# Changing a minibinder against a DUF1659 domain-containing protein

Target, a DUF1659 domain-containing protein from unclassified Candidatus Arthromitus: MGVSNLFNTQVITSTTLATSLVITFYTDNLDGTVRKFTRTIADIKSGLTNDILSAAARAVAELVDHTRYDVKLVTTNLIEDGVTD

Starting design, a 92-residue minibinder: QKSFAEKFKSFVEILEKFSKKSKSKKGKKMIKVFISIFKELLSKDPDPKVAPFTKDEVTEALEKNDDLSEDSIEKMIDIFIEELKEFLQKID

Predicted starting complex, target first:
């Protein structure tokens, strides 16, 4: 018991609760103004590859009027601070 | 029950027929966009076991929207996003 406590480190864990693909579309108007809006694919499986995520975002982008877009992978994570043993 | 690749081929054949029959420039464009998107998804997912939507559901929607309004296009985008969500939940 005493020896294990001497070398014990705090265990910090992270659990992904939700994953969303957030796609922001921009329209650059001729007068220099920018219009933007967002389409979200919520509650997707965690750990998807960037190739799959990029293909999914591009699929939506082909249907939506835009001059450019960006893609964000948004996760909600539970971070827990605890010592096990 | 058909694999996703078999359902995709049938879906593409139906969309191509409707693209030829459509009187609407927007309708033809939307159909070609759907075809392009599904071809890309299939090529990037080596083992897709998801059947995101039925060809009958899409066929019925496309037949009712021969001249696509902006509201109808938004509804088709919403349907596609919902199917894509199910695909991304069930992949692997």
């Amino acid at each position: 018991m005493g020896v294990s406590n001497l070398f014990n480190t705090q265990v910090i864990t992270s659990t992904t609760l939700a994953t969303s693909l957030v796609i922001t579309f921009y329209t650059d108007n001729l007068d220099g103004t920018v219009r933007k809006f967002t389409r979200t694919i919520a509650d997707i499986k965690s750990g998807l590859t960037n190739d799959i995520l990029s293909a999914a975002a591009r699929a939506v982008a082909e249907l939506v009027d835009h001059t450019r877009y960006d893609v964000k992978l948004v996760t909600t994570n539970l971070i827990e601070d605890g010592v096990t043993d | 029950q058909k694999s996703f690749a078999e359902k995709f081929k049938s879906f593409v054949e139906i969309l191509e027929k409707f693209s030829k029959k459509s009187k609407s420039k927007k309708g033809k464009k939307m159909i070609k966009v759907f075809i392009s998107i599904f071809k890309e998804l299939l090529s990037k997912d080596p083992d897709p076991k998801v059947a995101p939507f039925t060809k009958d559901e899409v066929t019925e929607a496309l037949e009712k929207n021969d001249d696509l309004s902006e509201d109808s296009i938004e509804k088709m985008i919403d349907i596609f996003i919902e199917e894509l969500k199910e695909f991304l939940q069930k992949i692997d």

The site spans a target helix, a strand and a loop. Target I41, I44, L48, I52, A56, A59, V60 and L63 form a hydrophobic surface, accompanied by the charged R39, D43 and K45. The starting binder lays its fourth helix along it, packing with I77, F80, I81, L84 and L88, while its E74 and D78 form salt bridges with target R39.

All structures and outcomes here are computed from models of the interface, and none is measured.

## Trial 1: F80→M, L88→W, D92→Y

With F80→M, L88→W and D92→Y, predicted affinity falls below that of the starting design. Binder F80 originally rests on target A59, V60 and L63, and binder L88 fits among target I41, I44, L48 and A56. The variant cannot be placed reliably. Tryptophan may be too bulky for the leucine's niche, though its effect is not isolated.

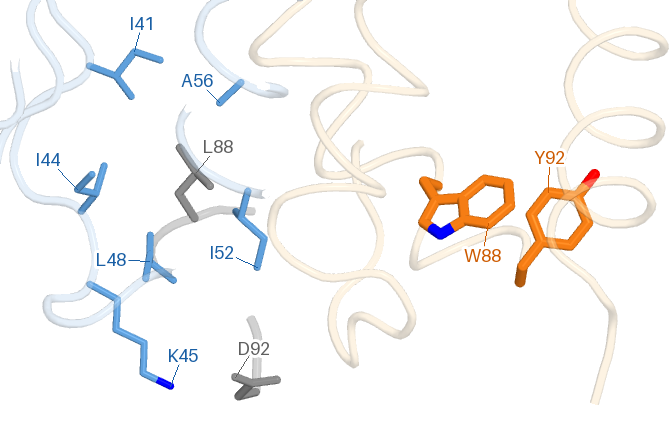
L88→W and D92→Y overlaid on the earlier pose near target I41, I44, K45 and L48, with old side chains gray, new ones orange and target residues blue. The close-ups each come from a single predicted structure, whose polar contacts are dashed; a bond that most other predictions lack is treated as absent in the text.

## Trial 2: F34→M, I37→E, L88→A

The combination F34→M, I37→E and L88→A comes out behind the start in the prediction. Its position on the target is uncertain. Alanine probably leaves binder L88's niche underfilled. Binder F34 and I37, in the second helix, make no steady target contact, so changing them might instead disturb the fold.

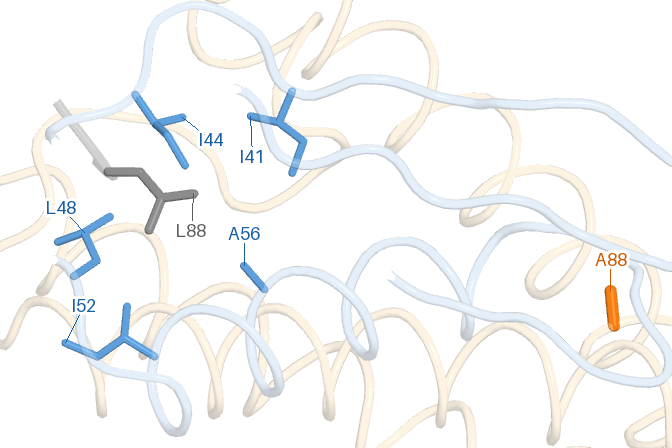
L88→A overlaid on the earlier pose, among target I41, I44, L48 and A56.

## Trial 3: I37→L, K44→A, K85→H

Predicted affinity falls after I37→L, K44→A and K85→H, so the start remains the best design so far. Of these binder residues, only K85 reaches the target, grazing its I41, A42 and D43. Such light contact does not explain why the variant lacks a dependable pose.

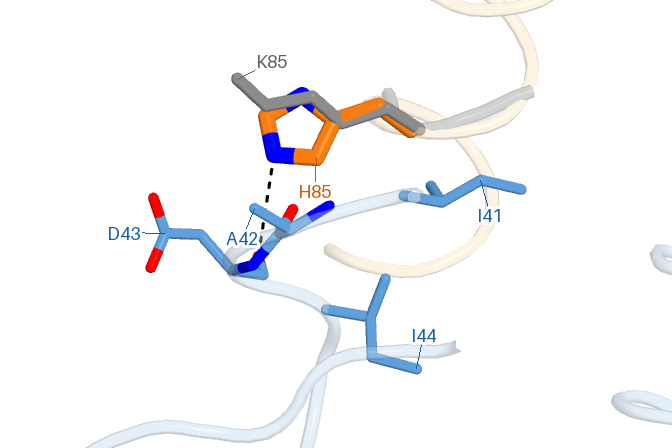
K85→H beside target I41, A42, D43 and I44.

## Trial 4: K2→R, S10→A, F80→M

K2→R, S10→A and F80→M together raise predicted affinity sharply, and all three are carried forward. Near the binder's N-terminus, R2 makes a salt bridge with target E62 and a hydrogen bond to its backbone. In the binder's first helix, A10 packs against the same glutamate. Neither position had a steady contact before. Binder M80 keeps target L63 but gives up A59 and V60.

The gain plausibly comes from engaging another part of the binder: arginine can donate several hydrogen bonds, and alanine favors a helix. No single change can take the credit.

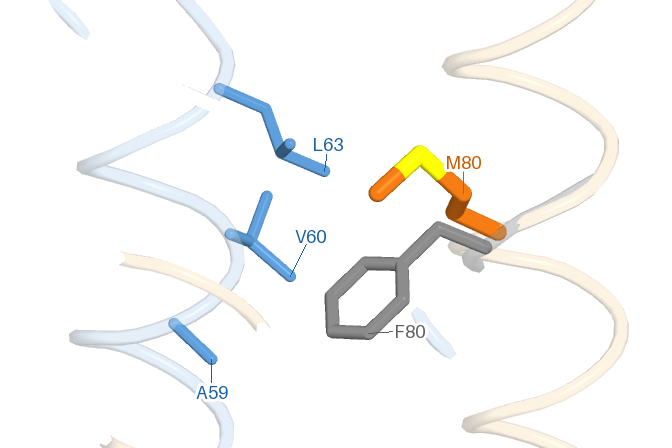
F80→M beside target A59, V60 and L63.

## Trial 5: E74→N, I81→R, L84→A

Changing E74→N, I81→R and L84→A puts the variant far behind the best design so far in the prediction. No reliable pose emerges. Asparagine cannot keep binder E74's salt bridge with target R39, and arginine at binder 81 would bring a like charge toward that residue. Alanine also shortens the side chain that lay on target I41 and A56. Any of these could contribute.

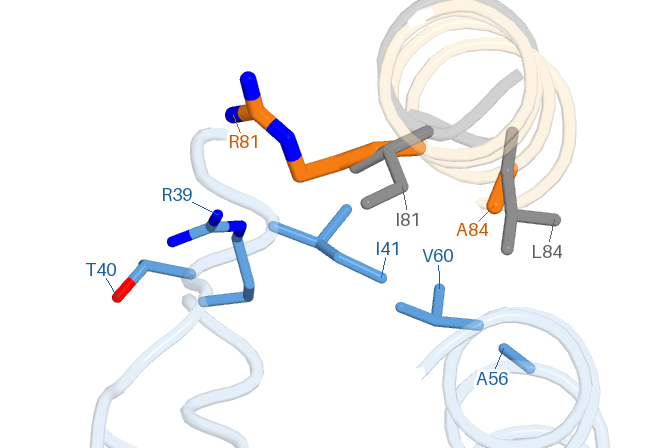
I81→R and L84→A near target R39, I41, A56 and V60.

## Trial 6: R2→N, E74→Y, D92→Q

A large fall in predicted affinity follows R2→N, E74→Y and D92→Q. Beforehand, binder R2 pairs with target E62, and binder E74 with target R39. Neutral replacements can form neither salt bridge, which may be why the model finds no convincing placement.

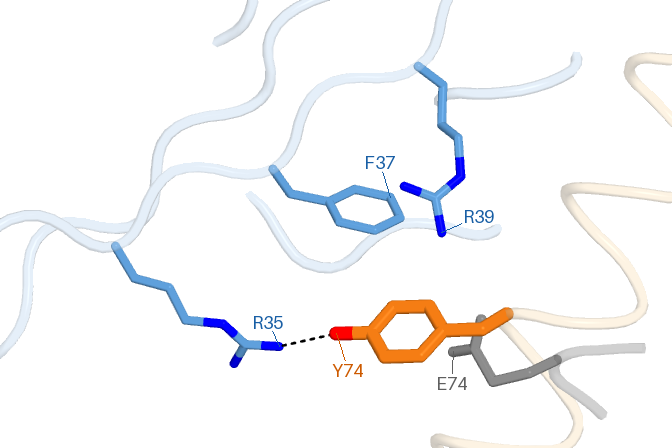
E74→Y beside target R35, F37 and R39.

## Trial 7: Q89→K

On its own, Q89→K comes out far behind in the prediction. Binder Q89, late in the fourth helix, lies against target D43. Lysine would seem a natural partner for aspartate, yet the variant has no trustworthy pose. The contacts do not explain this loss.

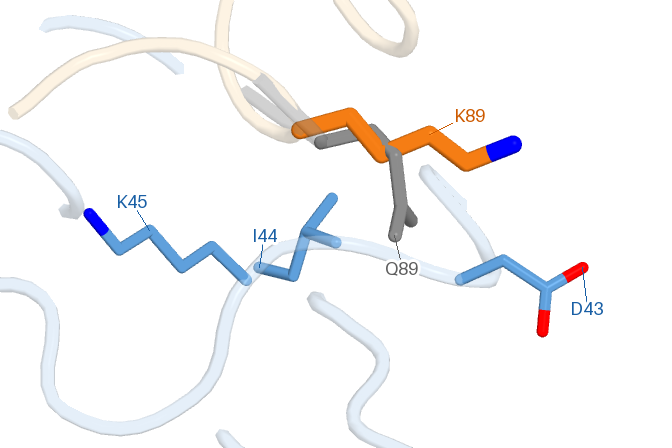
Q89→K near target D43, I44 and K45.

## Trial 8: R2→H, I77→V, I91→D

Predicted affinity drops steeply with R2→H, I77→V and I91→D. The new contacts are uncertain. Histidine, shorter and mostly neutral, is probably a poor substitute for arginine at target E62, and valine has less reach toward target L63. Aspartate adds a charge where binder I91 touched the nonpolar target I52.

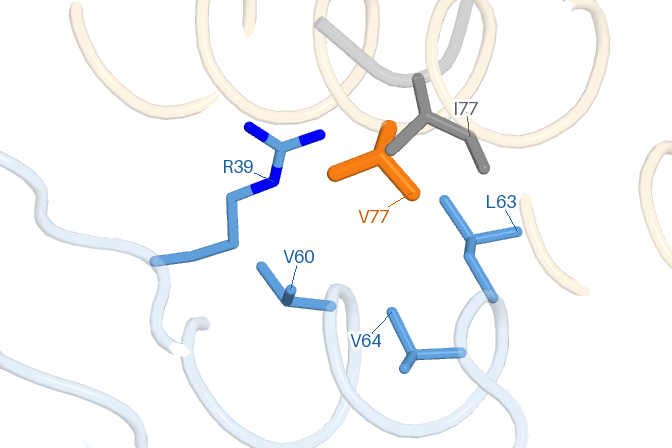
I77→V near target R39, V60, L63 and V64.

## Trial 9: F18→I

With F18→I, predicted affinity rises, and this variant becomes the best design so far. Both the old and the new side chain, in the binder's first helix, lie against target I52 and A55. Since the partners are unchanged, the likely difference is shape: the smaller isoleucine may sit more comfortably against the target helix than an aromatic ring.

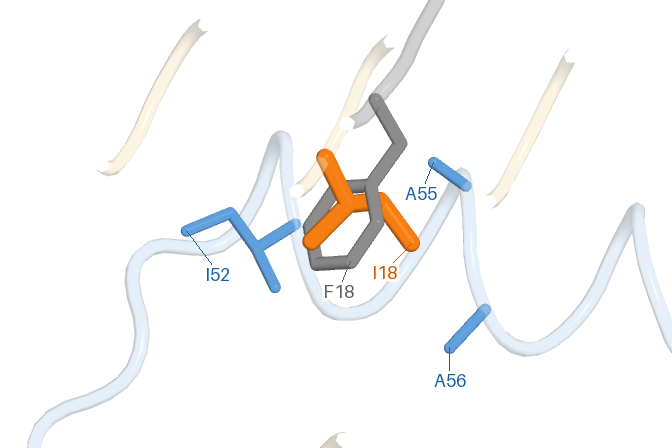
F18→I beside target I52, A55 and A56.

## Trial 10: R2→H, K7→R, F11→Y

The prediction places R2→H, K7→R and F11→Y far behind the best design so far. In the binder's first helix, K7 had touched target L63, and F11 had covered target A59 and L63. The variant's pose is unresolved. Tyrosine may push a hydroxyl into a nonpolar patch, while histidine again threatens the salt bridge with target E62.

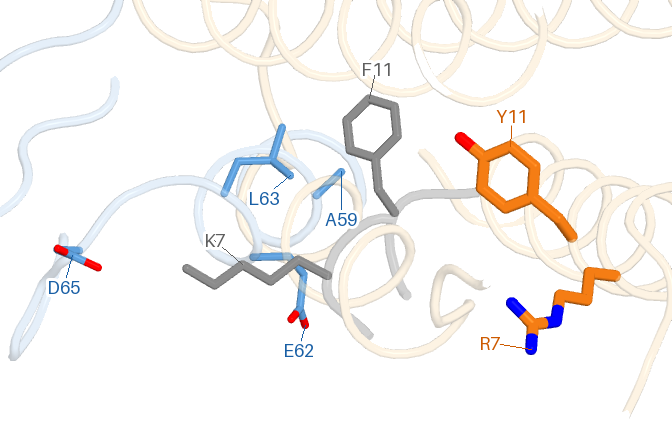
K7→R and F11→Y overlaid on the earlier pose, near target A59, E62, L63 and D65.

## Trial 11: A10→V, I81→V, Q89→E

A10→V, I81→V and Q89→E lower predicted affinity greatly. The model cannot settle on a placement. Binder Q89 had hydrogen-bonded to the backbone of target D43, and glutamate would lose that donor while facing a like charge. Valine might also crowd target E62 from binder position 10, and cover target R39 less well from position 81.

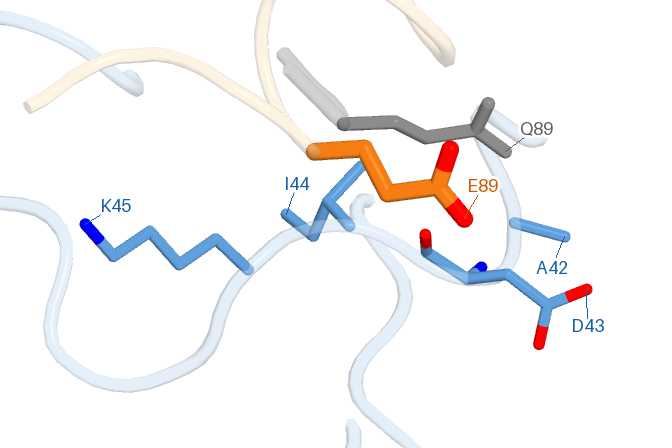
Q89→E near target A42, D43, I44 and K45.

## Trial 12: I81→T

The single change I81→T comes out far behind in the prediction. Binder I81 packs against target R39, whereas threonine only brushes target R39 and I41. A new contact between binder K7 and target E62 does not compensate. Position 81 appears to need a sizeable nonpolar side chain, perhaps to cover the hydrocarbon stem of the target arginine.

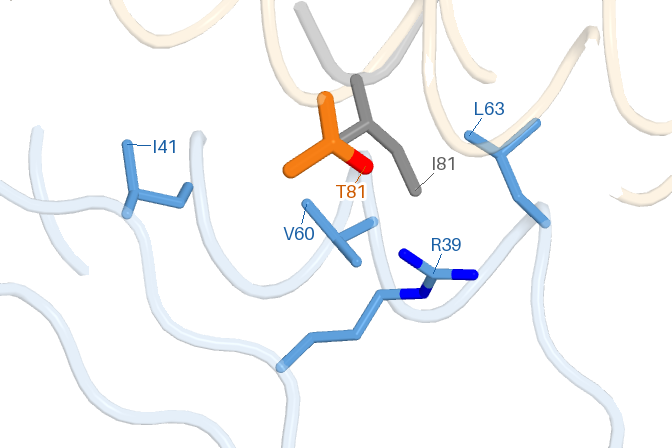
I81→T near target R39, I41, V60 and L63.

## Trial 13: R2→M, L88→F, D92→I

After R2→M, L88→F and D92→I, predicted affinity falls a long way. There is no dependable pose to inspect. Methionine lacks the charge to pair with target E62, and a rigid ring may fit poorly in binder L88's niche. Larger and smaller replacements for this leucine have now lost, though always alongside other changes.

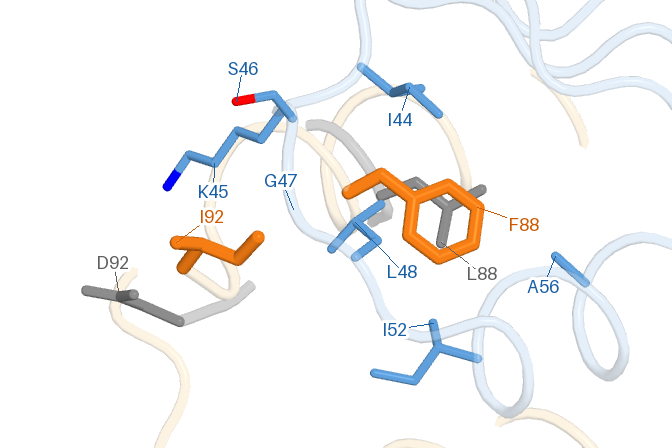
L88→F and D92→I near target I44, K45, L48, I52 and A56.

## Trial 14: K21→E, K85→L, D92→S

The variant with K21→E, K85→L and D92→S trails far behind in the prediction. Binder K21, in the first helix, had formed a salt bridge with target D51, and binder K85 had leaned on target I41. Reversing the charge at 21 could turn attraction into repulsion, but the new pose is too uncertain to confirm it.

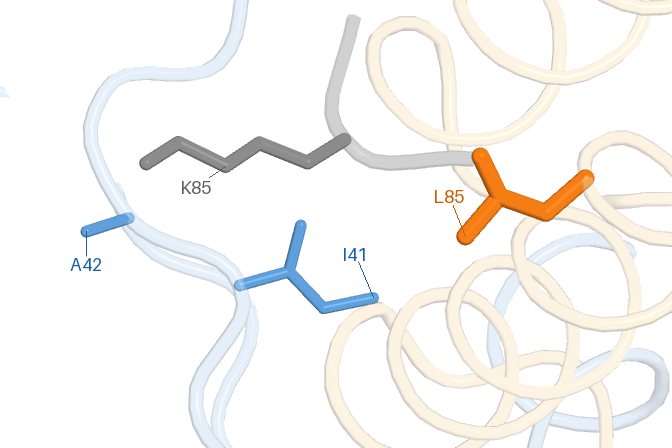
K85→L overlaid on the earlier pose, beside target I41 and A42.

## Trial 15: I81→V, I91→Y, D92→N

Predicted affinity falls sharply with I81→V, I91→Y and D92→N. The binder's placement becomes unclear. Its I91 had bonded to target K45 through the backbone, which tyrosine could in principle preserve, and its D92 had hardly reached that lysine. Reduced packing on target R39 from position 81 is a plausible cause, in line with I81→T.

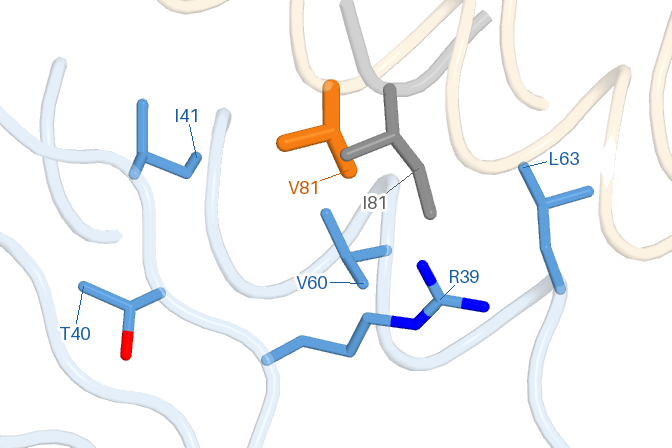
I81→V near target R39, I41, V60 and L63.

## Trial 16: K17→E, Q89→K, I91→L

Together, K17→E, Q89→K and I91→L come out ahead in the prediction and are carried forward. Binder 17, previously without a steady partner, now forms a salt bridge with target R58. Binder K89 trades glutamine's hydrogen bond for a salt bridge with target D43, and binder L91 retains the backbone bond to target K45. One possible cost is that binder K21 now sits near the like charge of target R58.

Q89→K alone lost heavily in trial 7, so its effect may depend on the accompanying changes or on the earlier F18→I.

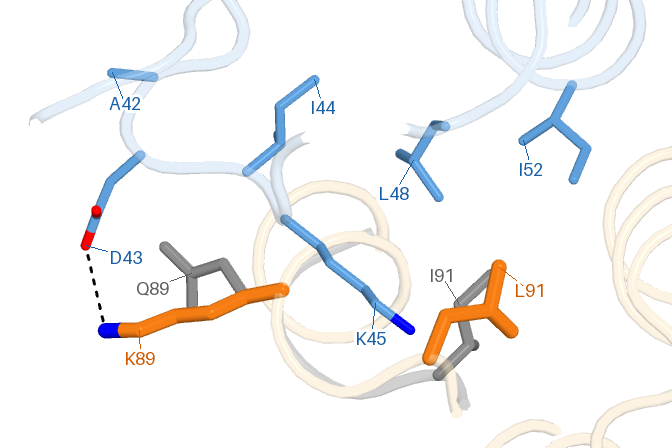
Q89→K and I91→L near target D43, K45, L48 and I52.

## Trial 17: S22→A, D45→A, I81→T

S22→A, D45→A and I81→T send predicted affinity far below that of the best design so far. No credible pose results. Binder S22 had only skimmed target I52, and binder D45 had no steady partner, whereas binder I81 lay on target R39 and V60. Threonine is the likeliest cause, given its effect alone in trial 12.

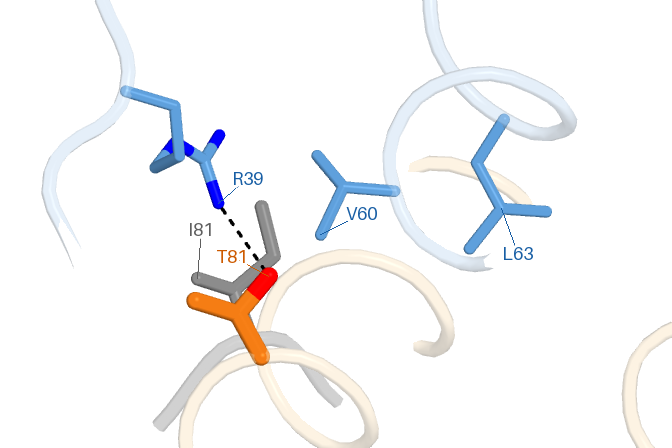
I81→T beside target R39, V60 and L63.

## The final design

The overall best is the design from trial 16, far ahead of the start in the prediction. It carries K2→R, S10→A, K17→E, F18→I, F80→M, Q89→K and I91→L.

Final sequence: QRSFAEKFKAFVEILEEISKKSKSKKGKKMIKVFISIFKELLSKDPDPKVAPFTKDEVTEALEKNDDLSEDSIEKMIDIMIEELKEFLKKLD

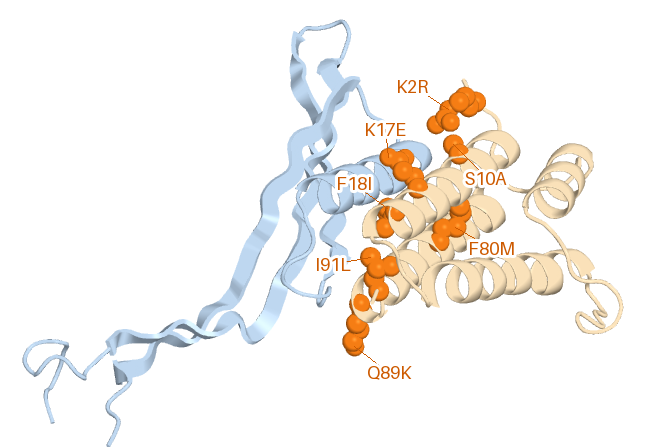
The final complex, with the target pale blue, the binder pale orange and side chains that differ from the start as orange spheres.

## What this target wants from a binder

The predictions favor two helices with closely fitting nonpolar side chains. On the binder's fourth helix, L88 fills the niche among target I41, I44, L48 and A56. Binder I81 covers target R39 and V60, binder L84 and K85 meet target I41, and binder I77 and M80 meet target L63. On the first helix, binder F11, I14 and I18 cover the target helix from I52 to L63, and the small binder A10 sits against target E62. The clearest evidence, from single changes, favors isoleucine over phenylalanine at 18 and over threonine at 81.

Around this core, the favored design pairs opposite charges: binder R2 with target E62, binder E17 with target R58, binder D78 with target R39, and binder K89 with target D43. The binder's backbone at 91 holds target K45.

The predictions argue against a smaller or polar side chain at binder 81. More tentatively, since those changes came in groups, they disfavor resizing binder L88, removing the charge of binder R2 or E74, and placing acidic residues opposite target D43 or D51. An apparent charge match is not enough by itself, as lysine at 89 is favored only in combination with other changes.